An arginine on one helix marks the site this antibody Fv covers on an ArnR1-like winged helix-turn-helix domain-containing protein from Ferroglobus. Charged helical residues surround it, and nonpolar strand residues lie to one side. Every structure and outcome here is computed, and none has been tested experimentally.

Target sequence, possibly a single domain: MHERRSKFEIIYEILCRTQTPASKTKIVYGANLNFKLAEKYFSLLEEMSLLEKVKIDGKTCYAITEKGREFIKRYEELAKDISKDVIAKYL

Starting Fv: VH: QVQLVQSGAEVKKPGSSVKVSCKASGGTFRSDFISWVRQAPGQGLEWMGGIIAVFGDTNYAQKFQGRVTITADESSAYMELSSLRSEDTAVYYCATNASYIAGLYLGYWGQGTLVTVSS VL: DIQMTQSPSTLSASVGDRVTITCRASQNVRNFFAWYQQKPGKAPNLLIYKATNLLTGVPSRFSGSGSGTEFTLTISSLQPDDLATYYCQQFLTLITFGQGTKVEVK

Folding the sequences together gives this model.
Amino acid sequence: MHERRSKFEIIYEILCRTQTPASKTKIVYGANLNFKLAEKYFSLLEEMSLLEKVKIDGKTCYAITEKGREFIKRYEELAKDISKDVIAKYL
Amino acid sequence: QVQLVQSGAEVKKPGSSVKVSCKASGGTFRSDFISWVRQAPGQGLEWMGGIIAVFGDTNYAQKFQGRVTITADESSAYMELSSLRSEDTAVYYCATNASYIAGLYLGYWGQGTLVTVSS
Amino acid sequence: DIQMTQSPSTLSASVGDRVTITCRASQNVRNFFAWYQQKPGKAPNLLIYKATNLLTGVPSRFSGSGSGTEFTLTISSLQPDDLATYYCQQFLTLITFGQGTKVEVK
Repeated sequence: MHERRSKFEIIYEILCRTQTPASKTKIVYGANLNFKLAEKYFSLLEEMSLLEKVKIDGKTCYAITEKGREFIKRYEELAKDISKDVIAKYL
Repeated sequence: QVQLVQSGAEVKKPGSSVKVSCKASGGTFRSDFISWVRQAPGQGLEWMGGIIAVFGDTNYAQKFQGRVTITADESSAYMELSSLRSEDTAVYYCATNASYIAGLYLGYWGQGTLVTVSS
Repeated sequence: DIQMTQSPSTLSASVGDRVTITCRASQNVRNFFAWYQQKPGKAPNLLIYKATNLLTGVPSRFSGSGSGTEFTLTISSLQPDDLATYYCQQFLTLITFGQGTKVEVK
């Protein structure tokens, strides 16, 4: 019943889905977000240089950066040692 | 690093289906975009589709939409092609994006699986 | 879909020659672009990513240039080990490969 994800898990899901440029709508539905919450994450990830905007046919899409790919790989290494439930609960 | 080992060669009749497996070892497979690329004898590379292993999100080339199904678990990806025809005779590769390089730069490739479709 | 067109289809050159292969995209793909080398009977190997960046371990005689719609792979001095087929690739939308350029040594 309780499906709360950590902020890091949400970031991980967004970044994994942008390994090819993806539209806002595709990311929002894929990561089970709402558009208002997603805008906050896109802004944060752009500020952190983990995500970048790419225009395709006049539409804004998002693509992962090298820093973003480093983030998801390091997150996965951490998750091997610490369960996702522990990360969500305490971090 | 990631090593990709594919299932063995197959001989199939027209109208049947084939399922090729790709087992990954070493590194982290979960976040990778696993692609399937085929190559008919004497021909070029043709991307069929791919999957984000951990979430199961798929993308298919339009040519194969409706005939190809790509699935994955934590250590393996699978490609199934249905309604086989003789022109589907090819070597089928799985490939993953390069470890710390952003984007779909296919840095790791399986050894390939020959699928022969003949009556 | 974005079409990738390579030229030439086949190229014969002598050891030591400068070799140039061109790839044109039907739409602007920015630097979402790569070059691959495939030797007979083997899987492809990534050579160049982001249009110009040499992958670690690739000989320095290989170089990539271009952005947007026109890209070039150059081998400054052809070696016997470079006998292969070369493919360009974009991933701005999905993945598309060029038709390939077979390099033969005279």

HC and LC mark the binder's heavy and light chains, each numbered sequentially; unmarked residues belong to the target. Each step mutates the parent, the best design so far.

## Step 1: HC 27, LC 93

HC Gly27→Ser changes a CDR-H1 residue with no steady contact, and LC Thr93→Asn a CDR-L3 residue resting on Ile56. Predicted binding is essentially unchanged, so the parent stays. The serine only grazes Lys80, and the asparagine takes over the threonine's contact.

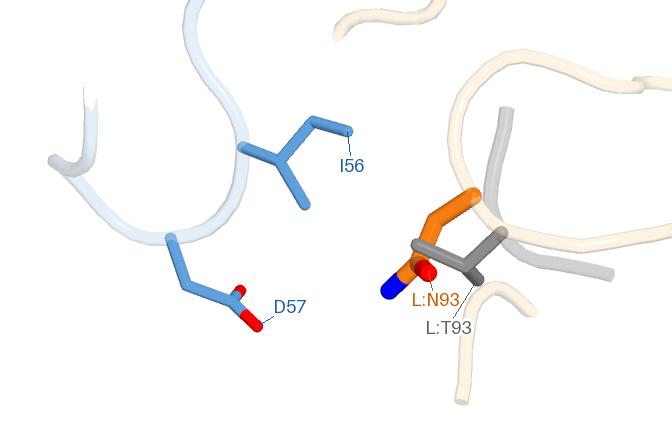
LC Thr93→Asn near Ile56 and Asp57, with the old side chain gray, the new orange and the target blue. These views use one predicted model apiece and draw its polar contacts as dashes; only those that persist from model to model count as bonds in the text.

## Step 2: HC 97

HC Asn97→Val removes a CDR-H3 amide that hydrogen-bonds to Gln19. This makes little difference to predicted binding and is not kept. Valine merely brushes Arg69, suggesting that the hydrogen bond is dispensable.

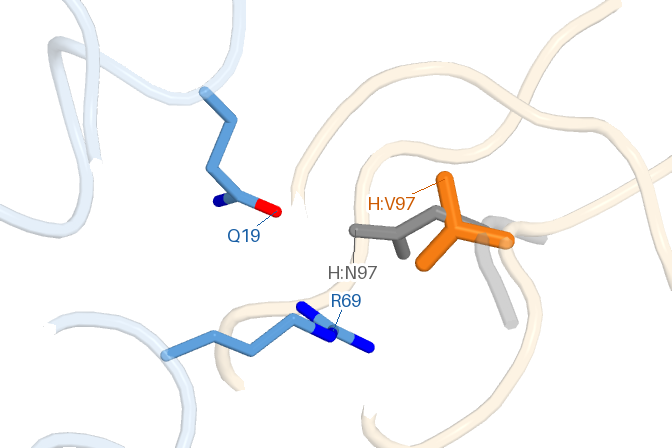
HC Asn97→Val with Gln19 and Arg69.

## Step 3: HC 101, LC 29 and 30

HC Ile101→Leu alters a residue skimming Glu66 and Arg69. In CDR-L1, LC Val29→Ile changes one without steady contact, and LC Arg30→Tyr one lying against Val54. Together they are predicted to improve binding and become the parent.

Only the tyrosine makes new contacts, packing against Ile56 and hydrogen-bonding to the backbone of Lys55 and Asp57. A ring with a hydroxyl plausibly suits this strand, though its contribution is not isolated.

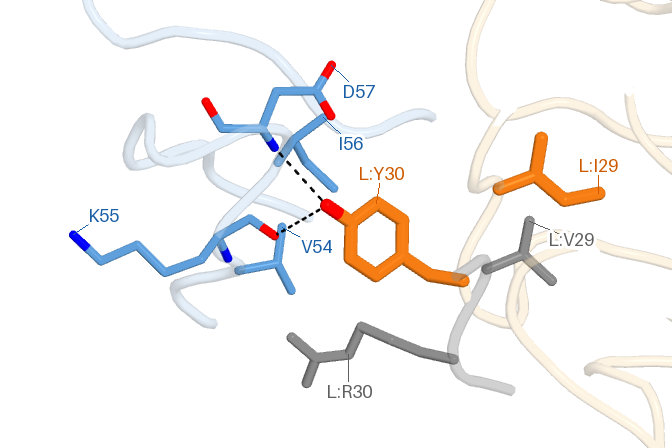
LC Arg30→Tyr and LC Val29→Ile beside Val54, Lys55, Ile56 and Asp57.

## Step 4: LC 30

LC Tyr30→Glu replaces that ring with a carboxylate. The mutation is predicted to impair binding, and tyrosine stays. Glutamate scarcely reaches Val54, losing the packing and both backbone bonds. It cannot donate hydrogen bonds, and Asp57 may repel it.

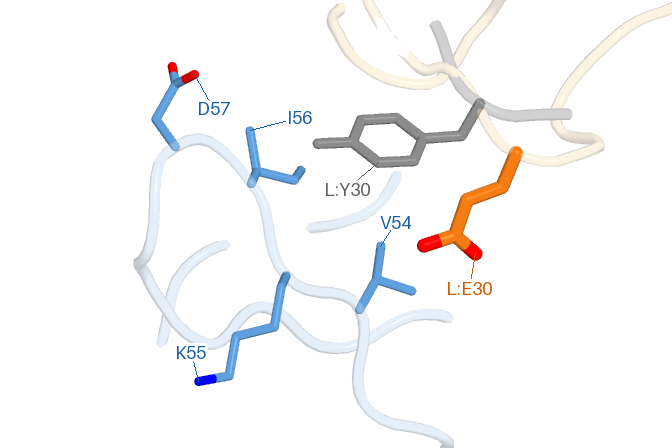
LC Tyr30→Glu beside Val54, Lys55, Ile56 and Asp57.

## Step 5: HC 30

HC Arg30→Asn shortens a CDR-H1 residue lying against Glu76. It is predicted to improve binding and is carried forward. Asparagine keeps that contact, while elsewhere HC Ile52 meets Arg17, HC Asn59 bonds to Lys26 and LC Gln27 to Asp57. The local contacts do not explain the gain; the Fv may settle better overall.

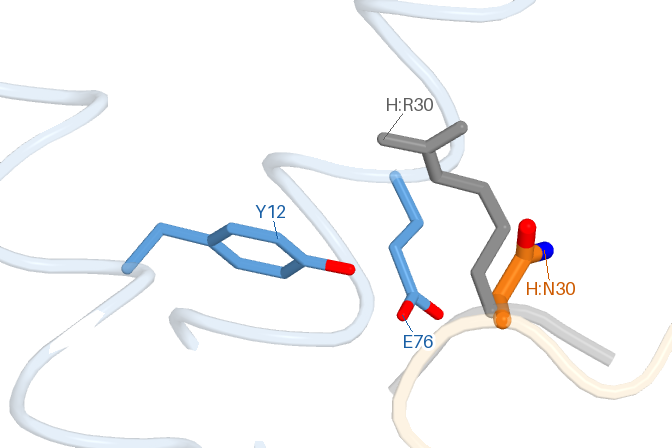
HC Arg30→Asn near Tyr12 and Glu76.

## Step 6: HC 99, LC 91

HC Ser99→Thr adds a methyl to a residue grazing Lys73, and LC Phe91→Leu changes one whose backbone bonds to Thr20. The pair is predicted to improve binding and joins the parent.

Threonine packs against Lys73, and its backbone and that of HC Ala98 both bond to Arg69. Leucine only skims Thr20 and Pro21, but the backbone of LC Leu94 now bonds to Thr20. Either mutation could be seating its loop better.

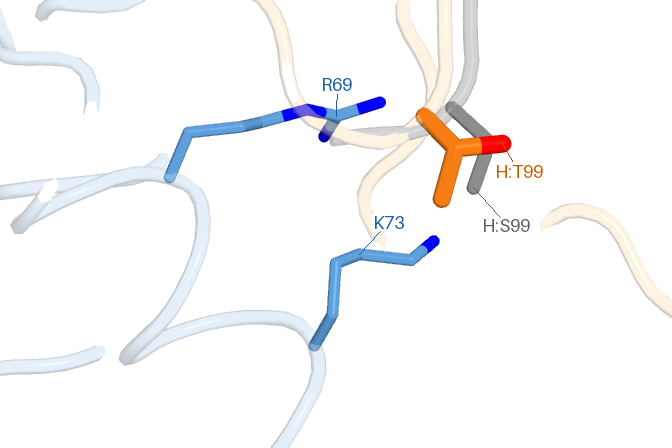
HC Ser99→Thr with Arg69 and Lys73.

## Step 7: HC 30 and 32

HC Asn30→Ser trims the residue on Glu76, while HC Asp32→Ala removes salt bridges to Arg69 and Lys73. Predicted binding holds about level, and the parent stays. Serine barely reaches Glu76, and alanine has no steady partner. The bridges may be worth little, perhaps because water competes for these charges.

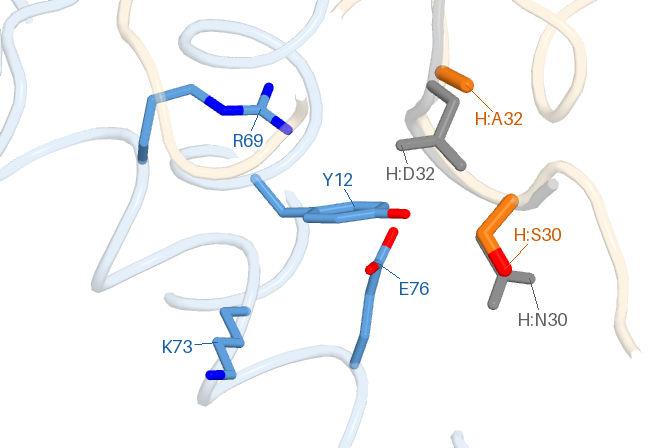
HC Asn30→Ser and HC Asp32→Ala with Tyr12, Arg69, Lys73 and Glu76.

## Step 8: HC 97, LC 27 and 94

HC Asn97→Tyr, LC Gln27→Lys and LC Leu94→His replace residues bonded to Gln19, Asp57 and, through the backbone, Thr20, respectively. The set is predicted to impair binding severely and is discarded.

Lysine forms a salt bridge with Asp57, but histidine loses contact. Tyrosine packs against and bonds to Arg69, which parts from HC Asp32 and HC Ala98. The ring may disrupt that network, though any of the three could be responsible.

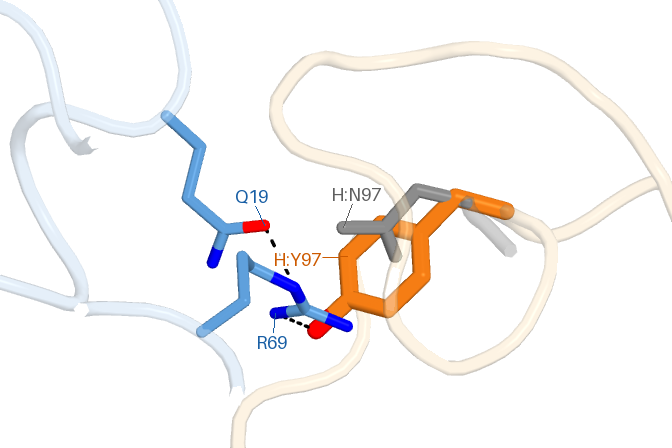
HC Asn97→Tyr with Gln19 and Arg69.

## Step 9: HC 30, LC 91

HC Asn30→Arg and LC Leu91→Phe restore starting residues where the parent touches Glu76 and skims Thr20 and Pro21. The reversion is predicted to impair binding and is dropped. Arginine only brushes Tyr12 and Glu76. The phenylalanine's backbone bonds to Thr20 again, but LC Leu94 and LC Gln27 lose their hydrogen bonds. The result agrees with the preference for asparagine in step 5.

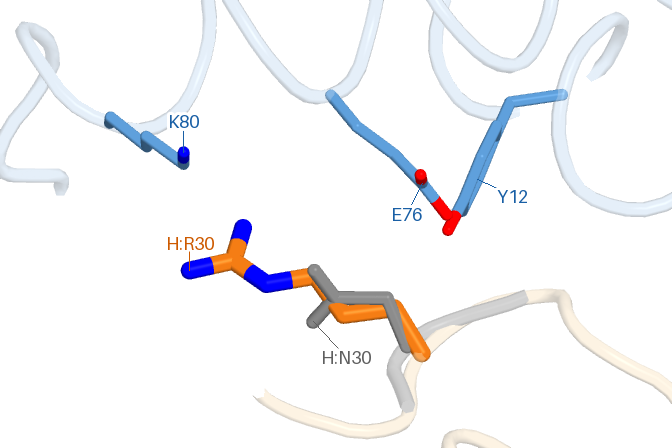
HC Asn30→Arg near Tyr12, Glu76 and Lys80.

## Step 10: HC 31, LC 92

HC Ser31→Val replaces a residue that rests on Tyr12, bonds through its backbone to Gln19 and Glu76, and offers Glu76 a side-chain bond. LC Leu92→Tyr enlarges a residue on Ile56. This pair is predicted to impair binding greatly and is rejected. No reliable binding mode emerges. Losing the serine's hydroxyl and crowding Ile56 are both possible causes.

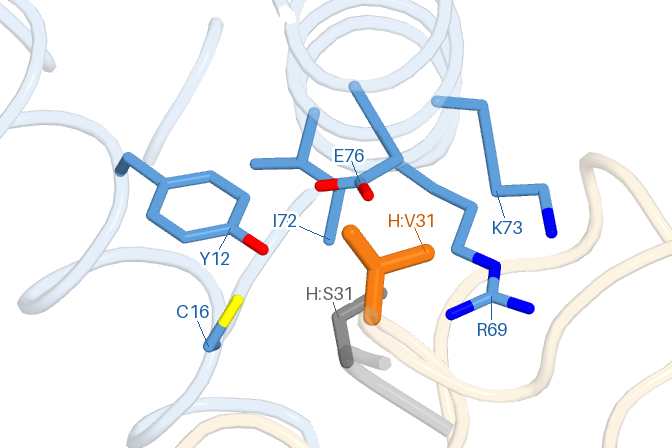
HC Ser31→Val among Tyr12, Cys16, Arg69, Ile72, Lys73 and Glu76.

## Step 11: HC 30 and 99, LC 30

HC Asn30→Gly and HC Thr99→Gly strip side chains from Glu76 and Lys73. LC Tyr30→Asp removes a ring now lying on Val54 and Lys55 and bonded to the latter's backbone. The combination is predicted to impair binding, so the parent stands.

HC Gly30 grazes Tyr12 and Glu76, and HC Gly99 keeps only its backbone bond to Arg69. Aspartate has no steady contact, echoing step 4, although the glycines may also loosen their loops.

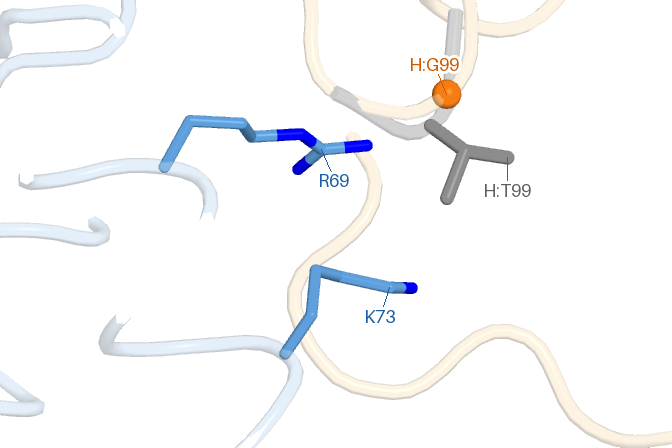
HC Thr99→Gly with Arg69 and Lys73.

## Step 12: HC 30, 31 and 101

HC Asn30→His and HC Ser31→Tyr put rings at the contacts with Glu76, Tyr12 and Gln19, while HC Leu101→Glu charges a residue skimming Glu66 and Arg69. They are predicted to impair binding sharply and are not kept. The complex cannot be modelled with confidence. As in step 10, HC Ser31 gives way to something larger, suggesting limited room without proving it.

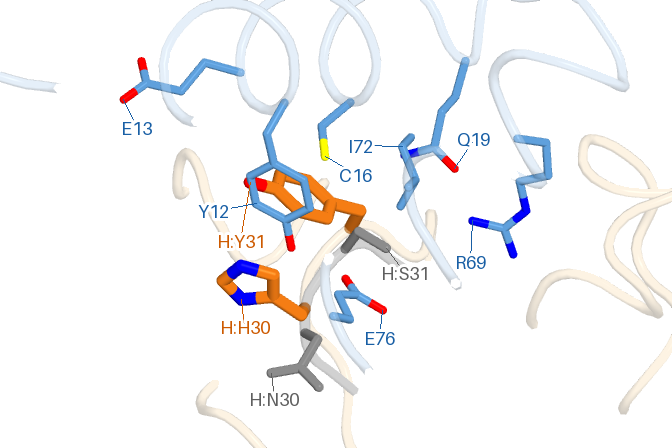
HC Ser31→Tyr and HC Asn30→His, laid onto the parent's pose, near Tyr12, Gln19 and Glu76.

## Step 13: HC 99, 101 and 104

HC Thr99→Ser and HC Leu101→Thr shrink residues that pack against Lys73 and skim Glu66 and Arg69, respectively. HC Leu104→Lys replaces a leucine resting on Gln19 and Thr20. A large impairment of binding is predicted, and the parent remains.

Serine loses Lys73, threonine grazes Arg69, and lysine bonds to Thr20 but leaves Gln19. Partly burying the lysine's charge is a plausible cost, though it is not tested alone.

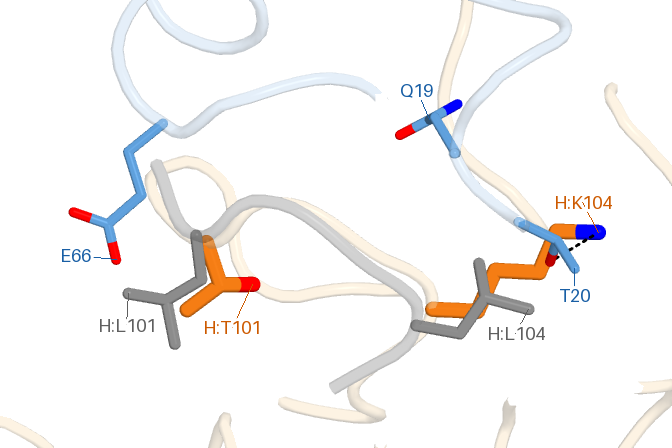
HC Leu104→Lys and HC Leu101→Thr with Gln19, Thr20 and Glu66.

## Step 14: LC 32 and 92

LC Phe32→Trp enlarges the ring on Pro21, Val54 and Ala63, and LC Leu92→Ile reshapes the residue on Ile56. Predicted binding hardly moves, and neither is adopted. Tryptophan retains Pro21 and Ala63, and isoleucine retains Ile56, so this patch seems to accept similar hydrophobic shapes.

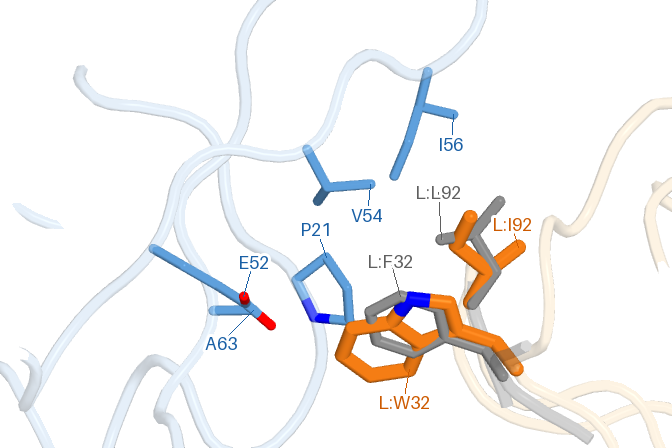
LC Phe32→Trp and LC Leu92→Ile with Pro21, Val54, Ile56 and Ala63.

## Step 15: HC 97 and 99, LC 32

HC Asn97→Leu changes the partner of Gln19, HC Thr99→Ser that of Arg69 and Lys73, and LC Phe32→Tyr the ring on Pro21, Val54 and Ala63. The prediction is for similar binding, so the parent stays. Leucine packs against Arg69, serine only brushes it, and tyrosine keeps Pro21 while bonding to Glu52. The new contacts may offset those lost.

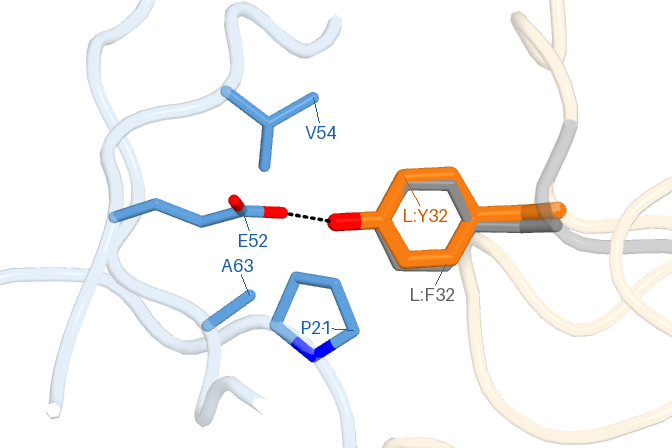
LC Phe32→Tyr with Pro21, Glu52, Val54 and Ala63.

## What the target asks of a binder

The best design comes from step 6, carrying HC Arg30→Asn, HC Ser99→Thr, HC Ile101→Leu, LC Val29→Ile, LC Arg30→Tyr and LC Phe91→Leu. It is predicted to bind far better than the start, with a confidently modelled interface.

Final Fv: VH: QVQLVQSGAEVKKPGSSVKVSCKASGGTFNSDFISWVRQAPGQGLEWMGGIIAVFGDTNYAQKFQGRVTITADESSAYMELSSLRSEDTAVYYCATNATYLAGLYLGYWGQGTLVTVSS VL: DIQMTQSPSTLSASVGDRVTITCRASQNIYNFFAWYQQKPGKAPNLLIYKATNLLTGVPSRFSGSGSGTEFTLTISSLQPDDLATYYCQQLLTLITFGQGTKVEVK

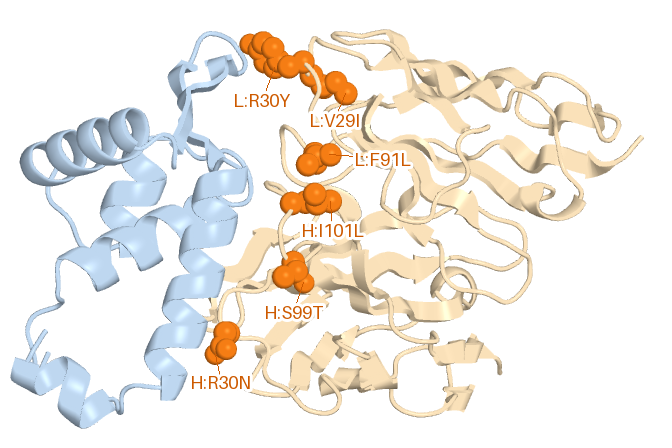
The final complex, with the target pale blue, the binder pale orange and mutated side chains as orange spheres.

Along the strands, the predictions favor tyrosine at LC 30, an aromatic at LC 32 and a branched aliphatic at LC 92. On the helices, they favor asparagine over arginine at HC 30, a small serine at HC 31, and CDR-H3 backbone bonds to Arg69. HC Phe55 on Tyr12, Glu13, Cys16 and Arg17, and HC Tyr100 on Glu70 and Lys73, also carry the modelled interface but are never varied. The HC Asp32 salt bridges and the HC Asn97 hydrogen bond appear expendable.

The predictions argue against an acid at LC 30. Less certainly, since these come only in combinations, they warn against larger residues at HC 31, tyrosine at HC 97 or LC 92, and lysine in place of HC Leu104.